The target was a putative anti-sigma regulatory factor, a serine/threonine protein kinase from Paracoccaceae, and the sequence modelled may be one domain of it. Proteins of this family typically control bacterial transcription by binding sigma factors.

Target sequence: MPCDRGLSSRITLPSAPLAVREALASLVGSPVIRSLPQEDRLNAEILLAEVLNNCVEHAYGDGKGEIEVSLALRRGRLACEIVDRGRPMAGRTLPPRRDLRAGAAPPLAEGGFGWPIIRALARDLAYRNENGVNRLTFRLGPAEAECCP

The site on the target combined two kinds of surface. Its helices offered nonpolar side chains (Leu42, Ile46, Ala49, Ile117, Ala120, Leu121) among acidic ones (Glu39, Glu45, Glu50, Glu57). Its loops carried the basic residues Arg97, Arg98 and Arg101, together with Pro95, Pro96, Leu100, Glu110 and Phe113. The binder was a 78-residue helical miniprotein. Every structure described here is a model and every effect on binding a computed estimate; none has been tested by experiment.

Starting binder sequence: QAARRRVSLYFRGARFNLEDIEEMSQESLQELAQKLLDAFFARRSSVSEEAREQARKLLERFDRGDLRRFIRRFLRRR

This is the structural model for those sequences.
Amino acid sequence: MPCDRGLSSRITLPSAPLAVREALASLVGSPVIRSLPQEDRLNAEILLAEVLNNCVEHAYGDGKGEIEVSLALRRGRLACEIVDRGRPMAGRTLPPRRDLRAGAAPPLAEGGFGWPIIRALARDLAYRNENGVNRLTFRLGPAEAECCP
Amino acid sequence: QAARRRVSLYFRGARFNLEDIEEMSQESLQELAQKLLDAFFARRSSVSEEAREQARKLLERFDRGDLRRFIRRFLRRR
């Protein structure tokens, strides 16, 4: 019984905006992402771009470091893992899906700019920070299989 | 009476406060969110135009709660 993942891709990039642009081009052109319906390919590009830019801007900032991206098809859906050794996410948890109203809204913080988009695109979004390693995992499914709003 | 703090968003010559956002119609929230998304991508430049268009389509499916959450990420403290 073949339990191969079929298609997978892995890249490592330095924490820099030009490197993110180049990595996105490589990931979007990879067999894994090219195997997806067009809408899911575009959603993956958006999601990966936001996540990688968050790593550059918040995990490393002006510091040096590497970001590892792993893609795989699992049960016909894209599975992603992003690993870095930068600063942990504030609170060491994902932002909540439902925001609690406080006396003041959070400032326009980078890193939080696209979380509504990330949560709309990603399934099974999980974040861990252990031994100085940040690990973000998520899945992405077909965009056309939606219910009415 | 303690002074109440107001939270406002300034974007391309428009001013929106938090209370305005909570009372805005779906269509008005949609228009604002689309403008903010375009500005966000203009500042990042790493995303293809095709992917930007897909993100615009994604926002079209957001309900009011999702739209307000997205817009709040642009709010400035006063």

For this starting sequence, the modelling gave no placement on the target that could be trusted, so its contacts could not be described. Each variant was built on the best design so far, called the template.

The first variant carried Arg69→Glu, in helix 5 of the binder. What the arginine touched was unknown. Predicted affinity was higher, and the mutation was kept in the template. In the new model Glu69 lay against the target's Arg98. An acidic side chain probably suits this basic stretch better than another arginine would.

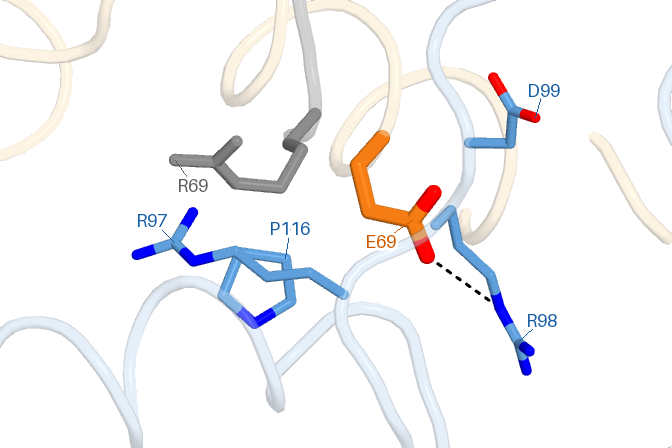
Close-up of Arg69→Glu, with the old side chain in gray, the new one in orange and the target's Arg97, Arg98, Asp99 and Pro116 in blue. The close-ups each come from a single predicted structure, whose polar contacts are dashed; the description keeps to bonds found in a majority of the models.

The next variant joined Leu58→Tyr in helix 4 with Arg76→Glu in helix 5. Leu58 had packed against the target's Ile117, Ala120 and Leu121, while Arg76 only grazed Ala105. The pair was computed to be strongly unfavorable, and the template was left unchanged. No trustworthy placement remained, so there were no new contacts to read. The larger, more polar tyrosine may have fitted the nonpolar patch poorly, but the two mutations could not be separated.

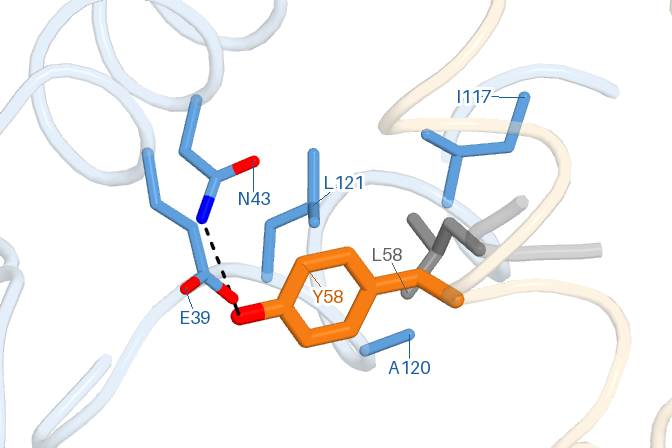
Close-up of Leu58→Tyr, with the target's Glu39, Asn43, Ile117, Ala120 and Leu121.

The same two positions changed again, this time as Leu58→Val and Arg76→Leu, replacing the same contacts. This variant was predicted to bind more tightly, and both mutations entered the template. Val58 kept only Leu121, whereas Leu76 packed on Ala105 and Pro106. Elsewhere, Glu69 gained a salt bridge with the target's Arg119, and the binder's Arg72 reached Leu100. The smaller contact at 58 does not explain the gain; a nonpolar side chain facing Ala105 and Pro106 may have contributed.

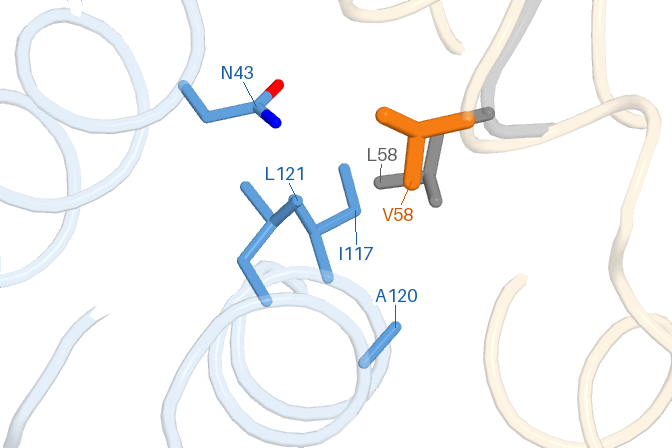
Close-up of Leu58→Val, with the target's Asn43, Ile117, Ala120 and Leu121.

Ser46→Asp, in the loop before helix 4, was then combined with Ala55→Tyr in that helix. Ser46 had made only slight contact with the target, around Arg21 and Asn53, and Ala55 packed on Ile46. The modelled interaction was essentially unchanged, so the template stayed as it was. Asp46 packed on Arg21 and hydrogen-bonded to Asn53; Tyr55 added Glu50 and Ile117 to its contacts. Contacts made by the binder's Phe40 and Arg72 were lost, which may have offset these additions.

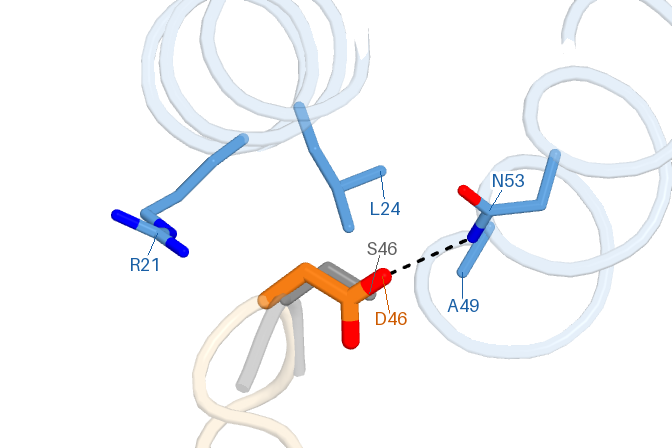
Close-up of Ser46→Asp, with the target's Arg21, Leu24, Ala49 and Asn53.

Another variant paired Leu18→Gln in helix 2 with Glu69→Gln. Leu18 had no steady contact with the target. Glu69 packed on Arg97, Arg98 and Pro116, hydrogen-bonded to the backbone of Arg98 and formed a salt bridge with Arg119. Predicted affinity was lower, and neither mutation was adopted. The binder shifted on the target, leaving Gln69 in contact with Pro116 alone. Glutamine has no charge with which to answer the arginines, a plausible part of the loss.

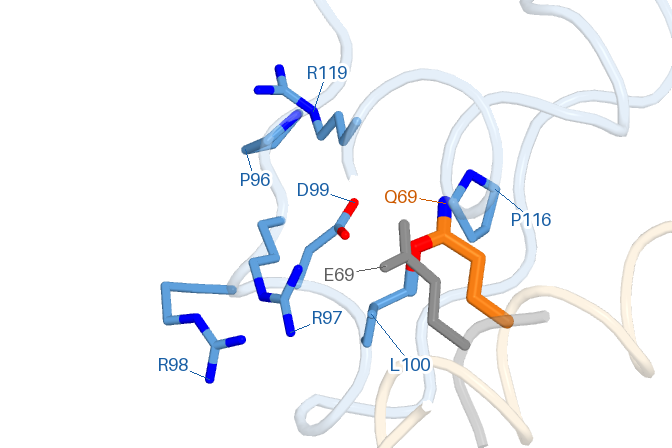
Close-up of Glu69→Gln, with the target's Pro96, Arg97, Arg98, Asp99, Leu100, Pro116 and Arg119.

Ala55→Tyr was also modelled on its own, again replacing a small side chain that packed on the target's Ile46. It left the predicted binding about where it had been, and the template kept its alanine. Tyr55 touched Ile46, Glu50 and Ile117 and hydrogen-bonded to Glu50, but Phe40 of the binder no longer packed on that glutamate. The exchange of one contact for others may account for the small net effect.

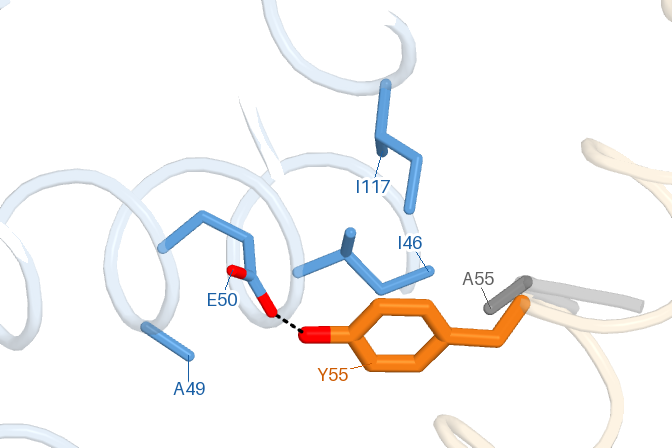
Close-up of Ala55→Tyr, with the target's Ile46, Ala49, Glu50 and Ile117.

Position 69 was revisited with Glu69→Asp, alongside Glu50→Phe in helix 4. The binder's Glu50 had packed on the target's Leu42, and Glu69 still held its arginine contacts and Pro116. The variant was predicted to bind more weakly, and the template did not change. Phe50 kept Leu42, but Asp69 touched only Arg98 and lost the salt bridge with Arg119. Aspartate has the same charge as glutamate on a shorter side chain, so reach may matter here as well as charge.

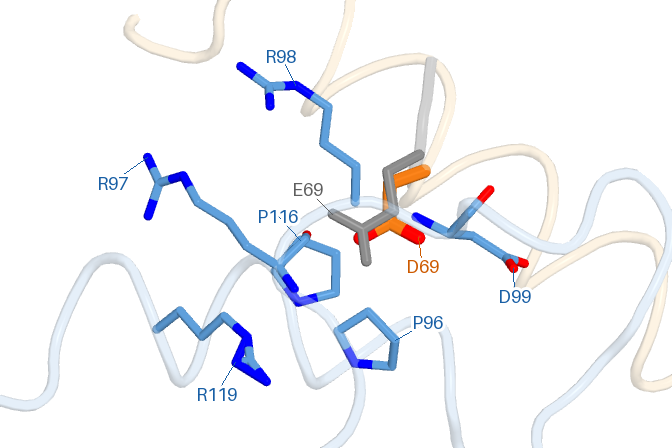
Close-up of Glu69→Asp, with the target's Pro96, Arg97, Arg98, Asp99, Pro116 and Arg119.

Glu22→Val in helix 2 came together with Phe62→Gln in the loop between helices 4 and 5. Glu22 had formed a salt bridge with Arg101, and Phe62 packed on Pro116, Ile117 and Ala120. The modelled interaction became far weaker, and both mutations were dropped. Val22 had no steady partner, Gln62 only brushed Ala120, and the whole binder shifted. Replacing an aromatic side chain with a polar one on a nonpolar patch is a likely contributor, though the lost salt bridge may also have counted.

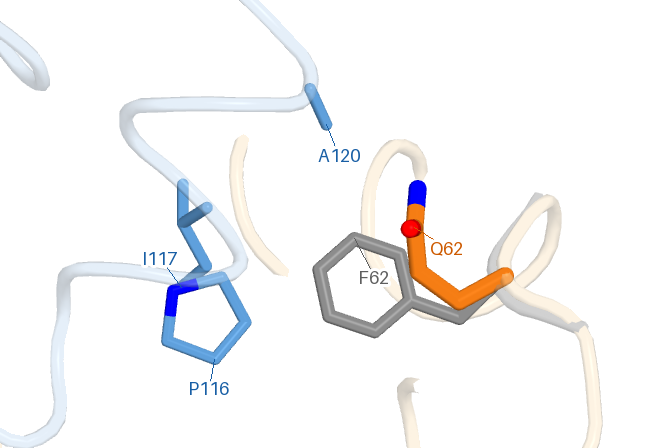
Close-up of Phe62→Gln, with the target's Pro116, Ile117 and Ala120.

Helix 2 was altered again by Leu18→Tyr and Glu22→Trp. As before, Leu18 had no steady partner and Glu22 was paired with Arg101. There was no appreciable change in predicted affinity, and the template was retained. Tyr18 also found no steady contact, while Trp22 packed on Leu100 and Arg101. Its broad aromatic surface may have made up for the missing charge.

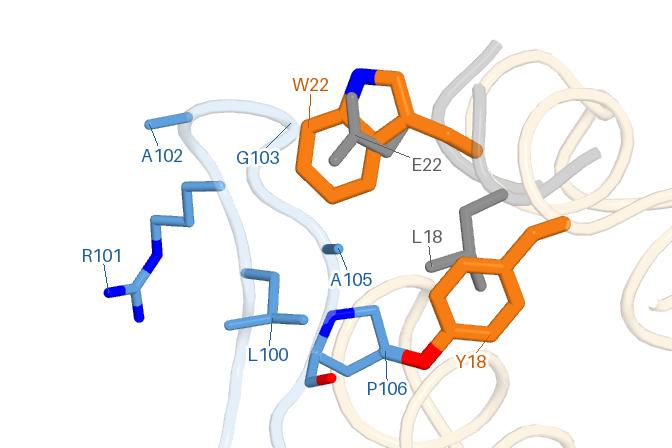
Close-up of Leu18→Tyr and Glu22→Trp, with the target's Leu100, Arg101, Ala102, Gly103, Ala105 and Pro106.

Ala55→Val was next combined with Arg73→Lys in helix 5. Ala55 packed on Ile46. Arg73 formed a salt bridge with Glu110 and packed on Phe113 and Pro116, despite lying near the like-charged Arg98 and Arg119. The combination was computed to be strongly unfavorable, and the template stood. Val55 still packed on Ile46, but Lys73 touched only Glu110, and the binder moved. Since lysine keeps the positive charge, charge alone does not appear to be what makes arginine useful here.

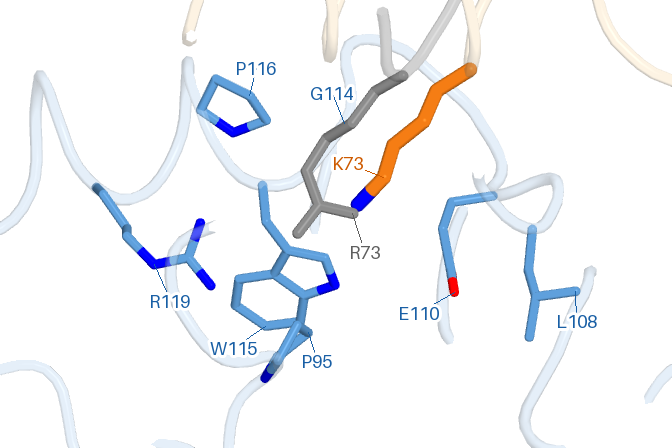
Close-up of Arg73→Lys, with the target's Pro95, Leu108, Glu110, Gly114, Trp115, Pro116 and Arg119.

At the start of helix 5, Gly65→Ala was joined to Asp66→Gln. Gly65 had merely skimmed Arg97, and Asp66 formed a salt bridge with the same arginine. Predicted binding hardly moved, and the template was not altered. Ala65 lay lightly against Arg98 and Asp99, and Gln66 made only faint contact with Arg97 and Pro116. The charge at position 66 thus seemed to contribute little by itself.

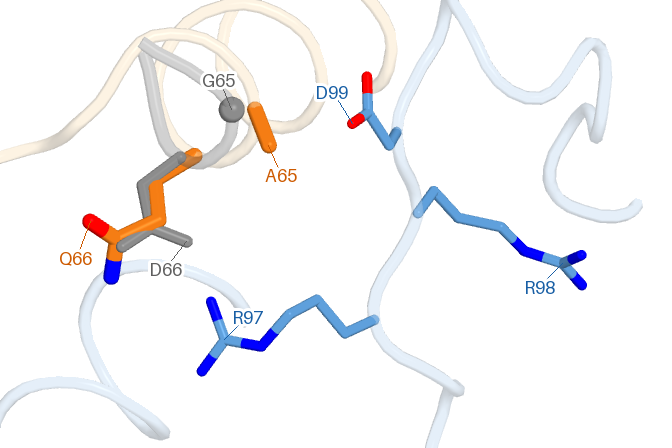
Close-up of Gly65→Ala and Asp66→Gln, with the target's Arg97, Arg98 and Asp99.

Ala55→Tyr then returned in company with Val47→Leu, in the loop before helix 4. Val47 had packed on the target's Glu45, and Ala55 on Ile46. This variant was predicted to bind more tightly, and both mutations joined the template. Leu47 reached Ala49 as well as Glu45, and Tyr55 again touched Ile46, Glu50 and Ile117. Tyr55 alone had made no real difference on this same template, so the gain points to Leu47 or to the combination; leucine's larger nonpolar side chain may be the reason.

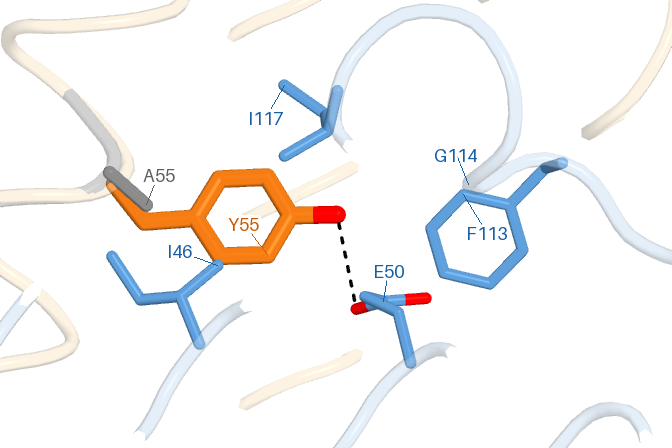
Close-up of Ala55→Tyr, with the target's Ile46, Glu50, Phe113, Gly114 and Ile117.

Gly65→Gln followed as a single mutation. The glycine had only light contact with Arg97, Arg98 and Asp99. The modelled interaction neither strengthened nor weakened noticeably, and glycine stayed in the template. Gln65 packed on Arg97 and hydrogen-bonded to it, but the binder's Arg68 lost its salt bridge with Asp99. One polar contact may simply have replaced another.

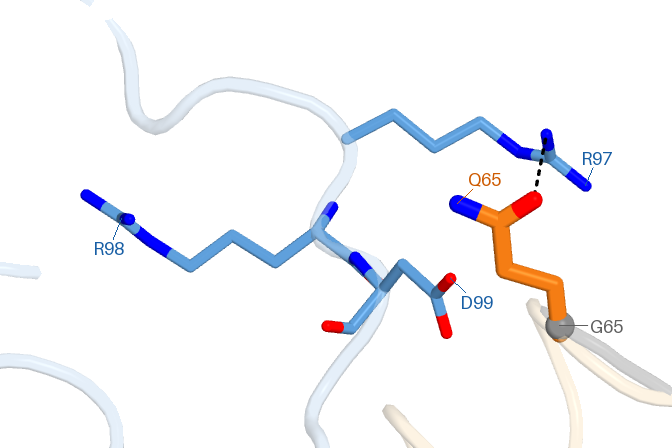
Close-up of Gly65→Gln, with the target's Arg97, Arg98 and Asp99.

Arg4→Glu in helix 1 was modelled with Ser46→Asp. Arg4 had no steady contact, and Ser46 packed on Arg21. Predicted affinity remained about the same, so neither mutation was carried forward. Glu4 still touched nothing steadily, while Asp46 kept Arg21 and added a hydrogen bond to Asn53. That extra bond evidently brought little computed benefit.

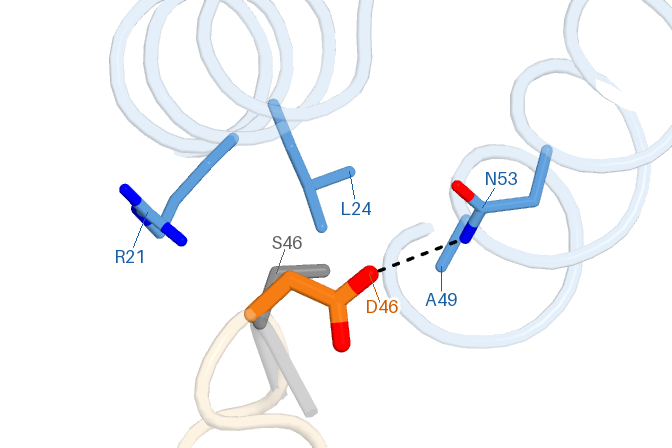
Close-up of Ser46→Asp, with the target's Arg21, Leu24, Ala49 and Asn53.

A further variant held Glu50→Ala and Gly65→Ala. The binder's Glu50 packed on Leu42, and Gly65 lay loosely by Arg97, Arg98 and Asp99. Again the prediction was nearly level, and the template was kept. Ala50 still packed on Leu42 and Ala65 packed on Asp99, although the binder's Ser46 and Arg77 lost their contacts with Arg21 and Glu57. The acidic group at position 50 did not appear essential.

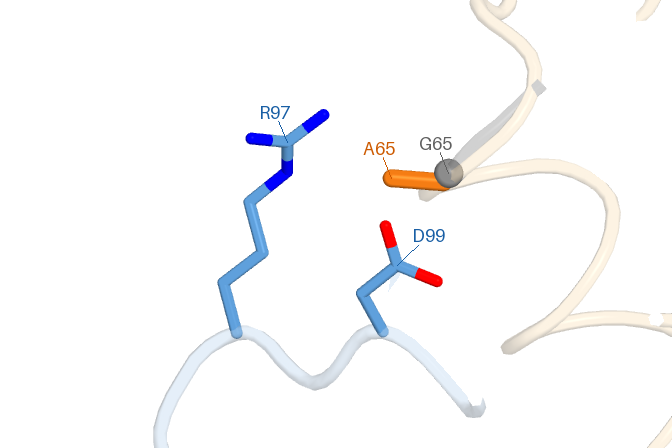
Close-up of Gly65→Ala, with the target's Arg97 and Asp99.

Asp63→Glu, in the loop before helix 5, was paired with Phe74→Met within that helix. Asp63 formed a salt bridge with Arg97, and Phe74 packed on Phe113. The modelled interaction got weaker, and the template was unchanged. Glu63 lost its partner and the binder shifted; Met74 still touched Phe113. New contacts to Phe113 from the binder's Leu59 and Phe62 did not compensate. Loss of the salt bridge or of the aromatic ring could each have contributed.

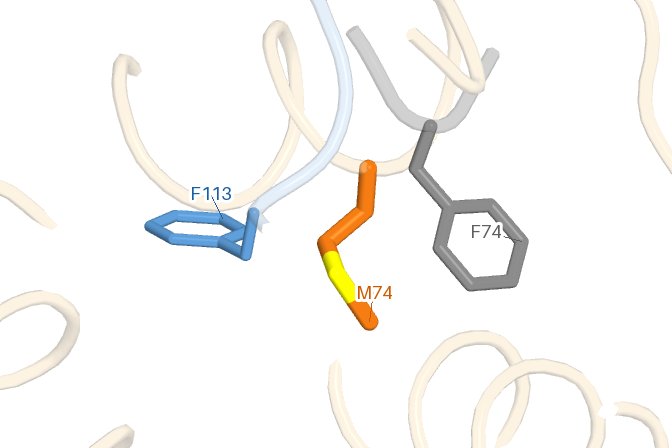
Close-up of Phe74→Met, with the target's Phe113.

Phe40→Val in helix 3 and Phe70→Tyr in helix 5 were introduced together. Phe40 packed on Phe113, and Phe70 on Phe113 and Ile117. Predicted affinity rose, and the template took up both mutations. Val40 retained Phe113, and Tyr70 touched Pro116 in addition to its earlier partners. The binder's Arg44 now formed a salt bridge with the target's Glu50 and packed on Asn53 and Phe113. These added contacts fit the gain, but it cannot be assigned to either mutation.

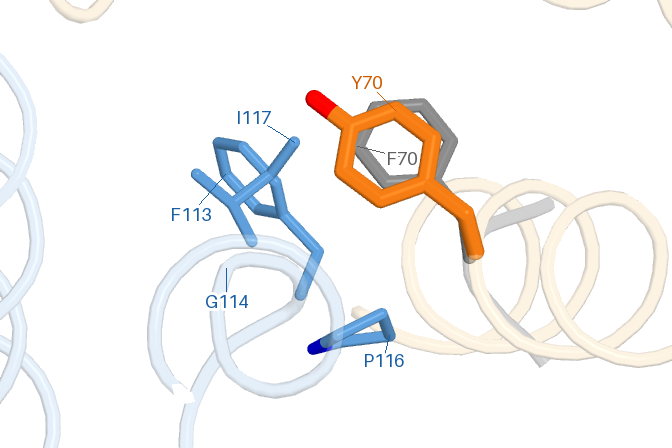
Close-up of Phe70→Tyr, with the target's Phe113, Gly114, Pro116 and Ile117.

Arg73→Asp was modelled alone. In the template, Arg73 hydrogen-bonded to the backbone of Gly112 and packed on Phe113 and Pro116. The change was computed to be unfavorable, so arginine remained. Asp73 kept only Phe113, and contacts from the binder's Arg44 to Phe113 and Arg68 to Leu100 also disappeared. The shorter, oppositely charged side chain probably could not replace what arginine provided.

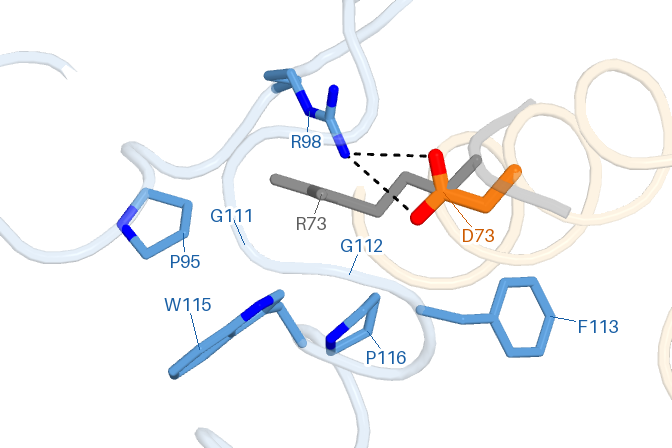
Close-up of Arg73→Asp, with the target's Pro95, Arg98, Gly111, Gly112, Phe113, Trp115 and Pro116.

Glu50→Ala was then joined to Phe74→Tyr. These residues packed on Leu42 and Phe113, respectively. The variant was predicted to bind more weakly, and the template was kept. Ala50 and Tyr74 held the same neighbors, but Arg73 lost its hydrogen bond to the backbone of Gly112. The direct contacts explain little; the added polarity of tyrosine is one possible factor.

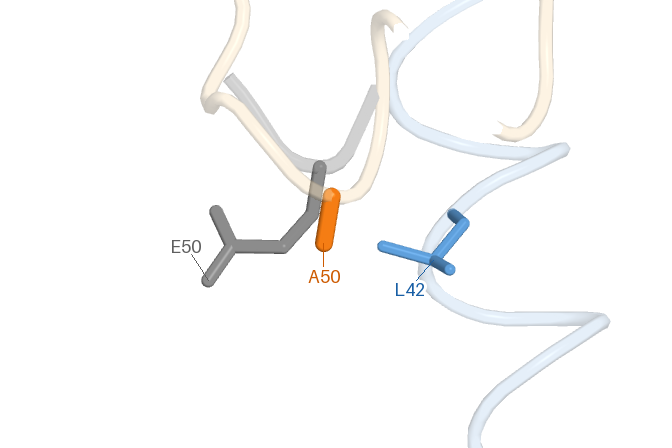
Close-up of Glu50→Ala, with the target's Leu42.

The best design overall was therefore the template containing Phe40→Val, Val47→Leu, Ala55→Tyr, Leu58→Val, Arg69→Glu, Phe70→Tyr and Arg76→Leu. It was predicted to bind far more tightly than the starting sequence, with a confidently modelled interface.

Best binder sequence: QAARRRVSLYFRGARFNLEDIEEMSQESLQELAQKLLDAVFARRSSLSEEAREQYRKVLERFDRGDLREYIRRFLLRR

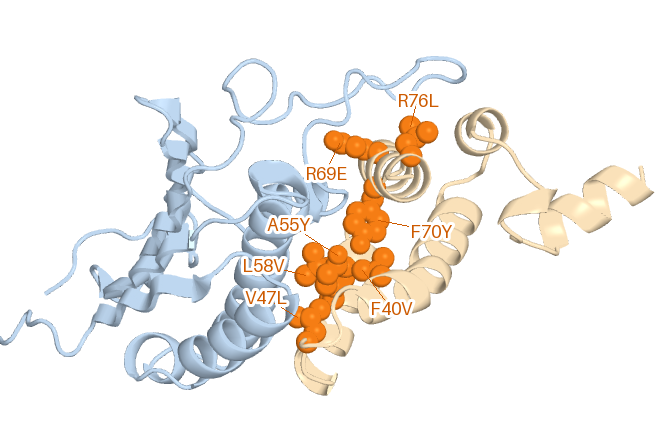
The whole complex, with the target in pale blue, the binder in pale orange and the side chains that differ from the starting sequence as orange spheres.

Taken together, the predictions favored a binder that covers the target's nonpolar surface with helices 4 and 5 and the loop joining them. Phe62 covered Pro116, Ile117 and Ala120, where a polar replacement coincided with a large loss. Tyr70 and Phe74 packed on Phe113, and aromatic side chains seem the safer choice there, although every change at these two positions came with another mutation. Tyr55 bridged Ile46 and Ile117 while hydrogen-bonding to Glu50, but was neutral alone. Leu47 and Val58 favored modest nonpolar side chains facing Ala49 and Leu121, again with credit shared.

Charge appeared to need both the right sign and the right length. At position 69, near Arg98 and Pro116, glutamate was favored over arginine; glutamine and aspartate fared worse, each alongside a second mutation. Position 73 favored arginine, which could pack on Phe113 and Pro116 and hydrogen-bond to the backbone of Gly112; aspartate alone was worse, and lysine was much worse in a pair. Arg44, facing the target's Glu50 and Glu57, offered a further complementary charge. Positions 46 and 65 tolerated change with little predicted effect, as did position 50 when alanine was paired with Ala65. The predictions thus advise against placing polar side chains on the Pro116–Ala120 patch, shortening or neutralizing Glu69, or replacing Arg73.